The target is protein adenylyltransferase.

Target sequence: MELEEIINILKQVNNEVKQRYKAKVKGIFGSYVRGEEHAGSDIDVLVEFEKGANLLHFVGLSLFLEEKIGIKVDVVPFDTIRKEIKEQVFKEAVYL

Starting antibody Fv, numbered sequentially along each chain: VH: QITLKESGPTLVKPTQTLTLTCTVSGFSLTRNAVHWIRQPPGKALEWLGVIVNDGIKAYNAAFMSRLTITKDNSKNQVVLTMNNMDPVDTATYYCARDDYGLMAIDYWGQGTLVTVSS VL: DIQMTQSPSSLSASVGDRVTITCKASQDIEGDVAWYQQKPGKAPKLLIYDASTRFTGVPDRFSGSGYGTDFTFTISSLQPEDIATYFCQQSYEYEITFGQGTKLEIK

Computed backbone of the complex, before any changes:
Amino acid sequence: MELEEIINILKQVNNEVKQRYKAKVKGIFGSYVRGEEHAGSDIDVLVEFEKGANLLHFVGLSLFLEEKIGIKVDVVPFDTIRKEIKEQVFKEAVYL
Amino acid sequence: QITLKESGPTLVKPTQTLTLTCTVSGFSLTRNAVHWIRQPPGKALEWLGVIVNDGIKAYNAAFMSRLTITKDNSKNQVVLTMNNMDPVDTATYYCARDDYGLMAIDYWGQGTLVTVSS
Amino acid sequence: DIQMTQSPSSLSASVGDRVTITCKASQDIEGDVAWYQQKPGKAPKLLIYDASTRFTGVPDRFSGSGYGTDFTFTISSLQPEDIATYFCQQSYEYEITFGQGTKLEIK
């Protein structure tokens, strides 16, 4: 699946993501953006969670996105990125 | 049709380990969560823990030292193990499915009463 | 953890009556409340989730409302088959908690 197709799917589901999982998909980053992915690589998805989101919202979102994309998804909350790599992640990310 | 069914012993002696099996049908354990919840006679429902698709687990802090939840996707089974049973653990034990889209437990097993006495 | 205090603990009403049960959360839980019906000897059945949304197949006489800490469950016209205990449940945290239940009887 091409990167552009993945981005289009994420755009299409973002209303459902907000309503169901108290979240907003911001973009993708990591190996899939850099073209360095391997068989079995997770796609790194940058997500902003709303107040009141819990563990089950987090897990449910990961499963939902995997179902829609057909690739393993690593959900990375926007505010949990370590300061040492934060600038690099935000610069390389492909935003929706 | 979504179903869950609890099975295991109905009588356990104090200090023994309880093992209950939840057998599911109509949904995949690789894509759904299963909760264990109990109800002491005449009392409120009490959440014990949850297991999700990657073996990620969470337990009620009050029980976490003596609970283990595992699953076997190929057998459609979720197993609750609870060590060091006490008469206060007498309850009906349920397994139940979490539909993440609802953020609520939508389907419950029929429950199994476990009595803990000498 | 979040405590759910349910009121009343029991009540008795006639067929056709409007029945109201309340649930108070110990903290703001937004709209993350579900309501369950449990008949004697049976497992709970989901009626309402997200404070006000009826689950599939649930009759429209059952409704819920509320946001924050105060939640209300209503049966608009009580039917004989509605004899049960009713529970609220918060899903704001993964460590879910339940109200103690309201036993509903018909006069």
């Amino acid at each position: 699946m091409e990167l552009e197709e993945i981005i289009n799917i994420l755009k299409q589901v973002n209303n459902e993501v907000k309503q169901r999982y108290k979240a907003k998909v911001k973009g993708i980053f990591g190996s899939y953006v850099r073209g360095e992915e391997h068989a079995g690589s997770d796609i790194d998805v940058l997500v902003e969670f709303e107040k009141g989101a819990n563990l089950l919202h987090f897990v449910g979102l990961s499963l939902f996105l995997e179902e829609k994309i057909g690739i393993k998804v690593d959900v990375v909350p926007f505010d949990t990125i370590r300061k040492e790599i934060k600038e690099q992640v935000f610069k390389e990310a492909v935003y929706l | 049709q979504i179903t869950l069914k609890e099975s295991g012993p109905t009588l356990v002696k104090p200090t023994q380990t309880l093992t209950l099996t939840c057998t599911v049908s109509g949904f995949s354990l690789t894509r759904n969560a299963v909760h264990w919840i109990r109800q002491p006679p005449g009392k409120a429902l009490e959440w014990l823990g949850v297991i999700v698709n990657d073996g990620i687990k969470a337990y009620n802090a009050a029980f976490m030292s003596r609970l283990t939840i595992t699953k076997d996707n190929s057998k459609n089974q979720v197993v609750l193990t609870m060590n060091n049973m006490d008469p206060v653990d007498t309850a009906t034990y349920y397994c139940a499915r979490d539909d993440y889209g609802l953020m609520a437990i939508d389907y419950w097993g029929q429950g199994t009463l476990v009595t803990v006495s000498s | 953890d979040i405590q759910m205090t349910q009121s009343p603990s029991s009540l008795s009403a006639s067929v056709g009556d409007r029945v109201t049960i309340t649930c108070k959360a110990s903290q703001d839980i937004e709209g993350d409340v579900a309501w369950y019906q449990q008949k004697p000897g049976k497992a709970p059945k989901l009626l309402i989730y997200d404070a006000s949304t009826r689950f599939t197949g649930v009759p429209d006489r059952f409704s819920g409302s509320g946001y924050g800490t105060d939640f209300t469950f209503t049966i608009s016209s009580l039917q004989p088959e509605d004899i049960a205990t009713y529970f609220c449940q918060q899903s704001y945290e993964y460590e879910i908690t339940f109200g103690q239940g309201t036993k509903l009887e018909i006069k």

All structures and binding effects here are predictions rather than measurements, and they may be mistaken.

## Candidate 1: VL Y92L

With VL Y92L, predicted affinity falls below that of the starting design, the first baseline. Tyr92 in CDR-L3 rests against target Gly52 and hydrogen-bonds through its backbone to target Asn54. The leucine variant cannot be modelled reliably, but a branched side chain may fit this loop less well than a flat ring.

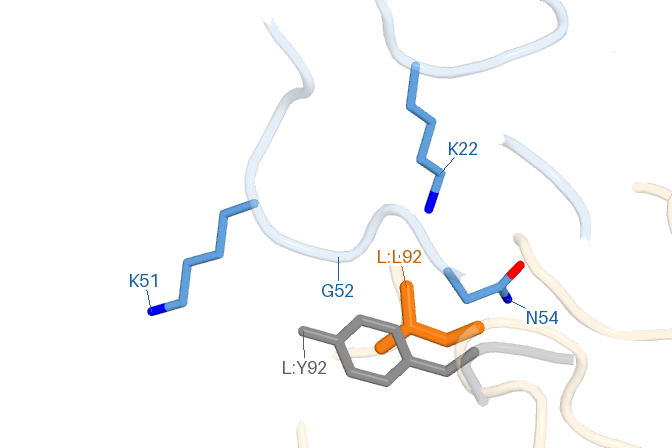
VL Y92L near target Lys22, Lys51, Gly52 and Asn54, with the old side chain gray, the new one orange and target residues blue. These views use one predicted model apiece and draw its polar contacts as dashes; only those that persist from model to model count as bonds in the text.

## Candidate 2: VH R31H

VH R31H ranks lower than the baseline. Arg31 in CDR-H1 only grazes target Leu63 and Glu67, and the histidine variant has no dependable structure. These contacts do not explain the loss, and arginine stays.

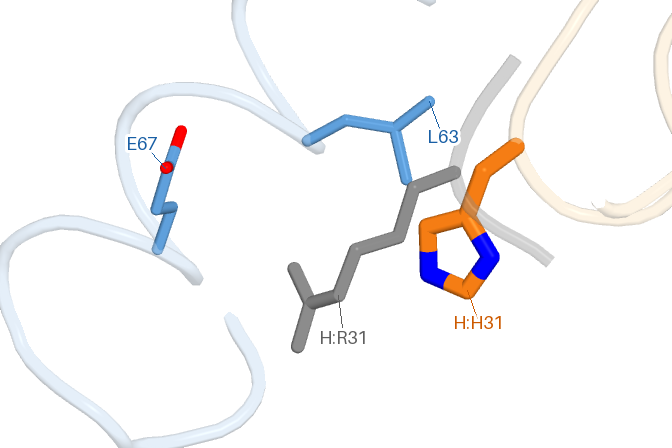
VH R31H beside target Leu63 and Glu67.

## Candidate 3: VL D32T

The mutation VL D32T brings a predicted loss. Asp32 in CDR-L1 forms a salt bridge with Lys22 in a target loop. Threonine's placement is uncertain, but its short, branched side chain is plausibly a poor partner for the lysine's amino group.

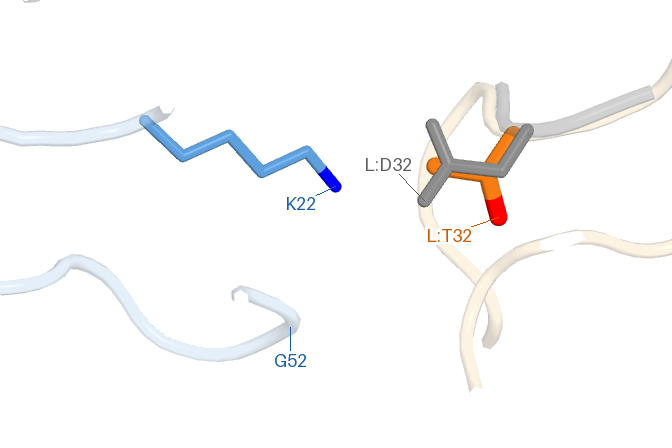
VL D32T with target Lys22 and Gly52.

## Candidate 4: VL Y92E

VL Y92E ranks far lower, so the starting design remains the baseline. No trustworthy structure shows what becomes of the contacts with target Gly52 and Asn54. Like leucine, glutamate removes the ring, and it may also put a charge where shedding water is costly.

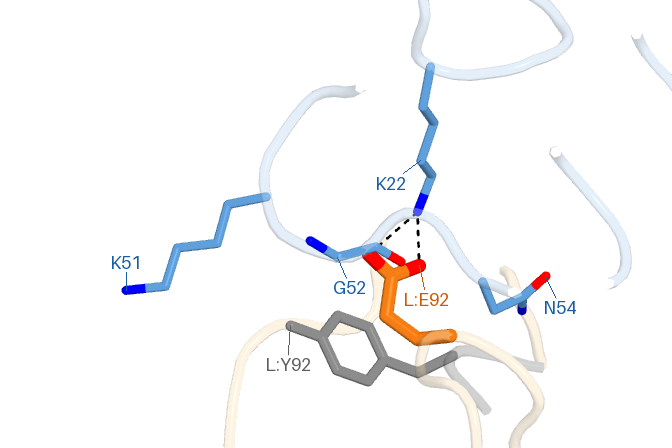
VL Y92E near target Lys22, Lys51, Gly52 and Asn54.

## Candidate 5: VL Y94D

VL Y94D gives a large predicted gain and becomes the baseline. Tyr94 in CDR-L3 merely brushes target Asn54, whereas Asp94 hydrogen-bonds to the backbone of target Leu55. That residue begins a helix, where exposed backbone amides often favor a negative charge, which may explain the gain. Meanwhile, VL Tyr92 adds packing against target Lys51 but loses its backbone bond to Asn54.

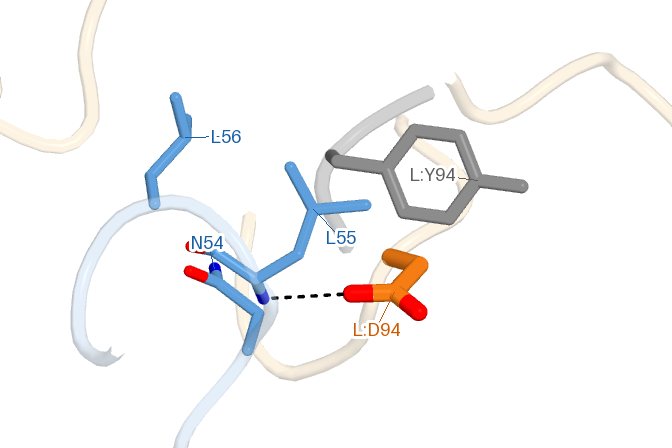
VL Y94D beside target Asn54, Leu55 and Leu56.

## Candidate 6: VH G101T

Predicted affinity rises with VH G101T, which is carried forward. Both glycine and threonine make only marginal contact with target Arg20, so no new interaction accounts for the result. Threonine allows fewer backbone conformations and might help hold CDR-H3 in shape.

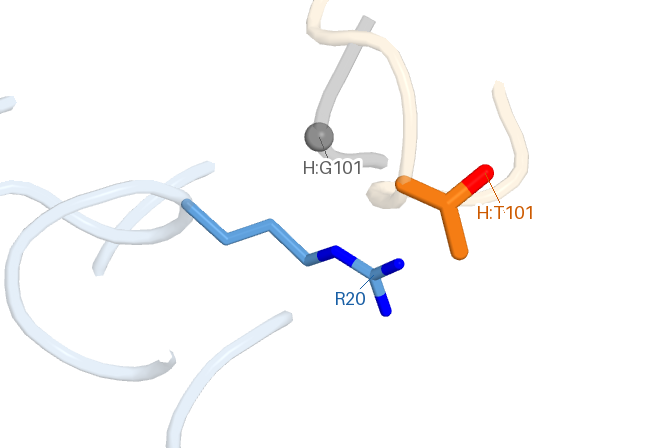
VH G101T near target Arg20.

## Candidate 7: VH M103Q

For VH M103Q, the result is a predicted loss. Met103 in CDR-H3 lies against target Tyr21, Leu56 and His57. Glutamine hydrogen-bonds to His57 and still packs against it, but gives up the other two residues. The polar bond apparently cannot repay the lost hydrophobic contact.

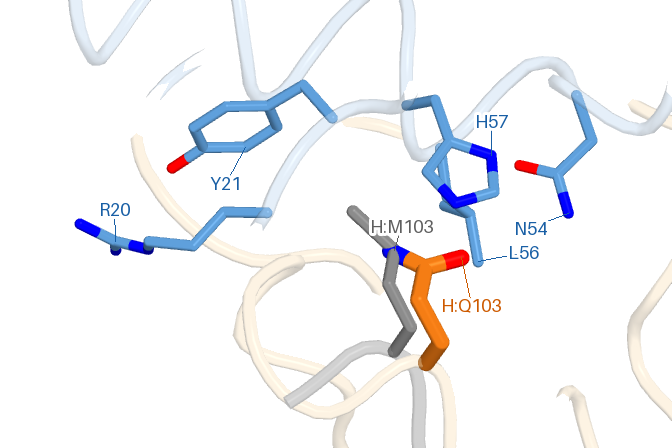
VH M103Q among target residues including Tyr21, Leu56 and His57.

## Candidate 8: VH N53S

VH N53S ranks higher and joins the baseline. This CDR-H2 position skims target Val59 and Leu63 both before and after, so the contacts leave the gain unexplained. A smaller polar group may be easier to accommodate beside these hydrophobic helix residues.

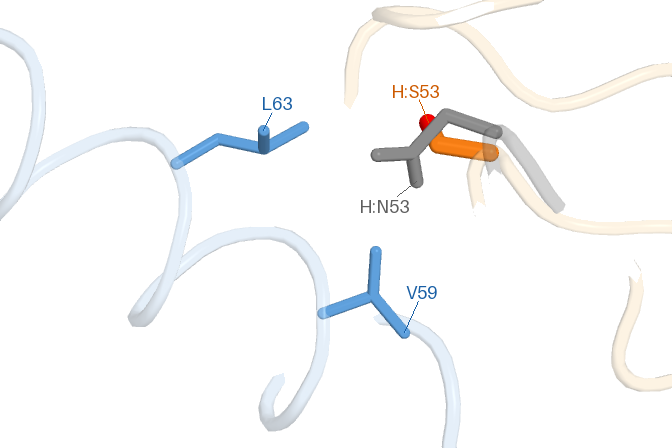
VH N53S beside target Val59 and Leu63.

## Candidate 9: VH D98M

With VH D98M, predicted affinity falls sharply. Asp98 in CDR-H3 scarcely reaches target Leu56, while methionine packs against it and VL Tyr92 regains its backbone bond to target Asn54. These added contacts cannot explain a loss. Aspartate may instead support the antibody's own loop structure, and it is retained.

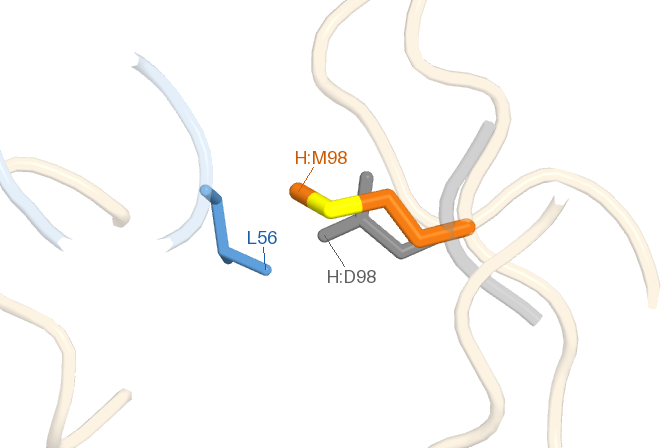
VH D98M next to target Leu56.

## Candidate 10: VL D94E

VL D94E leaves predicted affinity about level, and Asp94 stays. Glutamate loses the bond to the target's Leu55 backbone and only lightly touches Asn54 and Leu55. Elsewhere, VH Arg31 gains a hydrogen bond to the backbone of target Leu63, and VL Tyr92 recovers its bond to Asn54. These may compensate, or the negative charge may matter more than the particular bond.

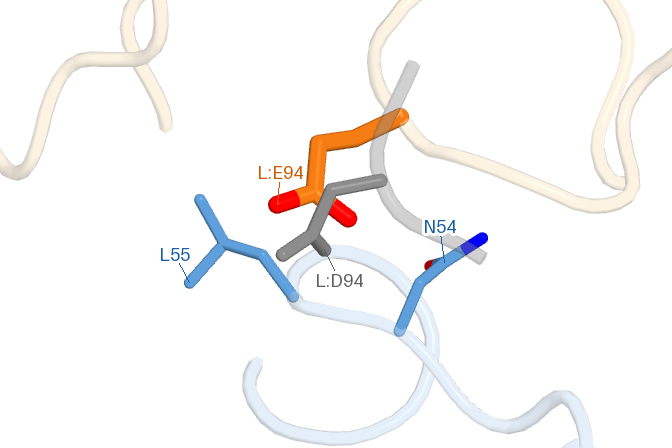
VL D94E with target Asn54 and Leu55.

## Candidate 11: VL S91K

VL S91K ranks lower. Ser91 in CDR-L3 hydrogen-bonds through its backbone to target Asn54, and lysine exchanges this for packing against target Leu56. The longer side chain may shift the backbone while bringing a charge near a hydrophobic surface.

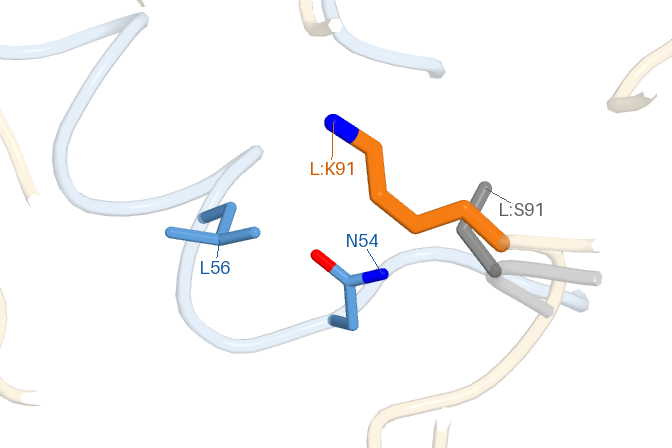
VL S91K near target Asn54 and Leu56.

## Candidate 12: VL D32Q

After VL D32Q, predicted affinity is essentially unchanged, and the baseline keeps aspartate. Glutamine replaces the salt bridge to target Lys22 with a hydrogen bond and packing. Set beside the threonine result, this suggests that engaging the lysine matters more here than carrying a charge.

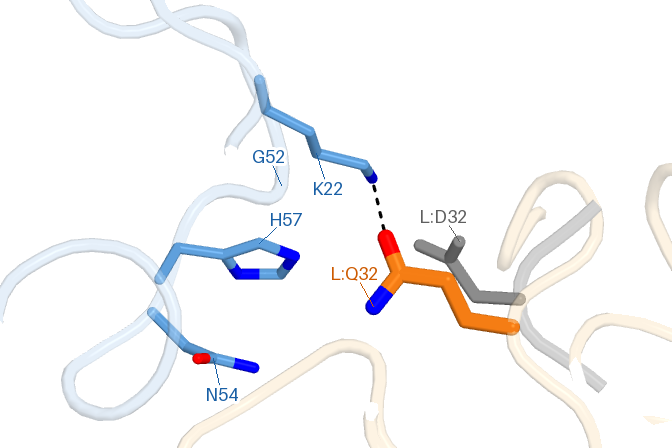
VL D32Q with target Lys22, Gly52, Asn54 and His57.

## Candidate 13: VL I96Q

VL I96Q produces a predicted gain and enters the baseline. Ile96 in CDR-L3 has no consistent target contact, and glutamine only grazes target Leu56. However, VH Arg31 now bonds to the target's Leu63 backbone, VL Tyr92 regains its backbone bond to target Asn54, and VL Asp94 adds packing against target Leu55. The benefit may therefore be indirect, through better seating of the loops.

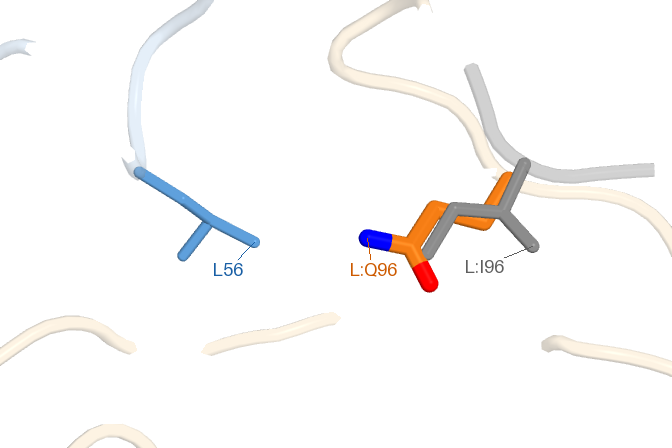
VL I96Q near target Leu56.

## Candidate 14: VH T30N

VH T30N ranks about even with the baseline and is not kept. Threonine and asparagine both make glancing contact with target Leu63, suggesting that this CDR-H1 position contributes little directly.

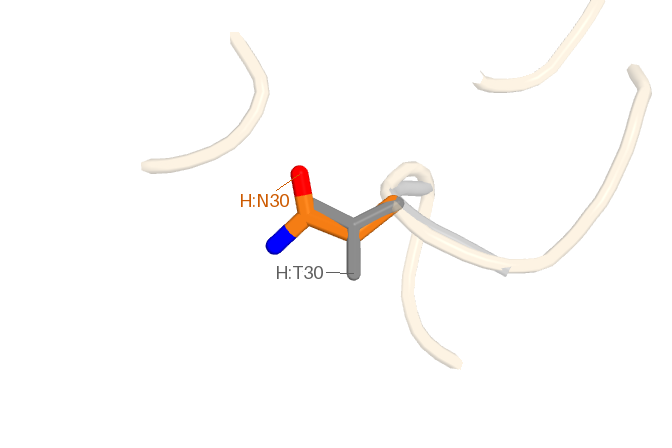
VH T30N, with no target residue close enough to be drawn.

## Candidate 15: VH Y100F

Predicted affinity falls with VH Y100F. Both rings at this CDR-H3 position cover target Leu56, Val59, Gly60 and Leu63, and Phe100 even adds a backbone hydrogen bond to target Tyr21. The tyrosine hydroxyl seems to matter, although the contacts do not show why.

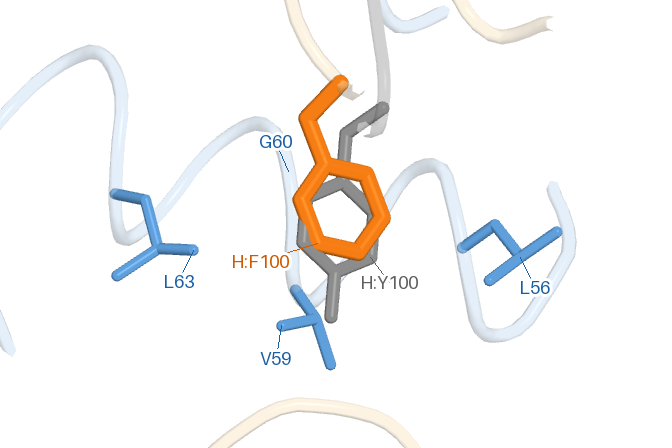
VH Y100F against target Leu56, Val59, Gly60 and Leu63.

## Candidate 16: VH R31K

VH R31K makes little difference to predicted affinity, so arginine remains. Lysine loses the hydrogen bond to the backbone of target Leu63 and keeps only a faint contact. That bond appears dispensable, at least when a long, positive side chain is preserved.

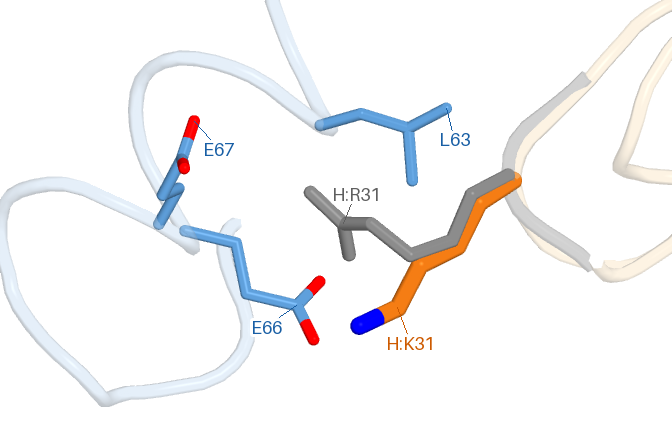
VH R31K beside target Leu63, Glu66 and Glu67.

## Candidate 17: VH V52I

The mutation VH V52I leads to a predicted loss. Val52 in CDR-H2 sits against target Leu55 and Val59. Isoleucine also reaches Leu56, but VL Asp94 loses its packing against Leu55. The extra carbon may crowd an already snug fit.

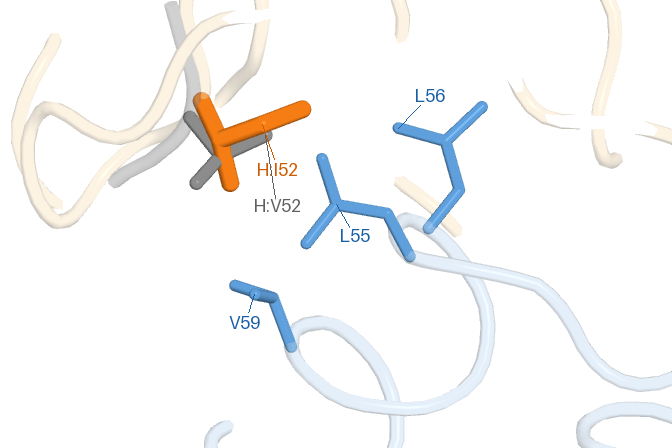
VH V52I with target Leu55, Leu56 and Val59.

## Candidate 18: VL Y92F

VL Y92F ranks alongside the baseline, which keeps tyrosine. Phenylalanine preserves both the packing against target Gly52 and the backbone bond to target Asn54. Given the losses with leucine and glutamate, the aromatic ring appears important here and the hydroxyl optional.

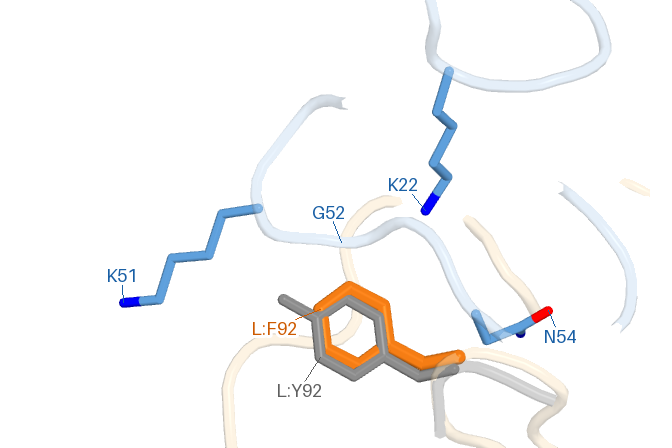
VL Y92F near target Lys22, Lys51, Gly52 and Asn54.

## What the target favors

Candidate 13 is the best overall and ranks far higher than the start, with a confidently predicted interface. It carries VH N53S, VH G101T, VL Y94D and VL I96Q.

Final sequence: VH: QITLKESGPTLVKPTQTLTLTCTVSGFSLTRNAVHWIRQPPGKALEWLGVIVSDGIKAYNAAFMSRLTITKDNSKNQVVLTMNNMDPVDTATYYCARDDYTLMAIDYWGQGTLVTVSS VL: DIQMTQSPSSLSASVGDRVTITCKASQDIEGDVAWYQQKPGKAPKLLIYDASTRFTGVPDRFSGSGYGTDFTFTISSLQPEDIATYFCQQSYEDEQTFGQGTKLEIK

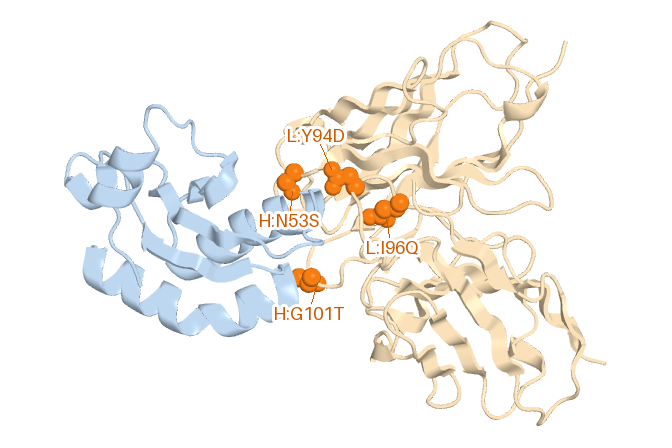
The final complex, with the target pale blue, the antibody pale orange and side chains that differ from the start as orange spheres.

The predictions favor close hydrophobic packing on the target's helical surface from Leu55 to Leu63. VH Tyr100 supplies a ring, preferably with its hydroxyl, and VH Met103 a flexible nonpolar chain. VH Val52 provides a compact branched group, and VH Ile56 adds contact with target Leu55.

Around this patch, they favor an acidic residue at VL 94 near the start of the helix, and serine at VL 91 and an aromatic residue at VL 92, whose backbones bond to target Asn54. Target Lys22 pairs with VL Glu30 and Asp32, with glutamine an acceptable alternative at 32. VH Ser53, VH Thr101 and VL Gln96 are preferred despite little direct contact, as is arginine or lysine at VH 31.

The predictions disfavor losing the ring at VL 92, threonine at VL 32, histidine at VH 31 and glutamine at VH 103. They also argue against isoleucine at VH 52, lysine at VL 91 and especially methionine in place of VH Asp98. Each of these three adds packing against target Leu56 yet lowers predicted affinity, so a new contact is best weighed against what the original residue may already provide.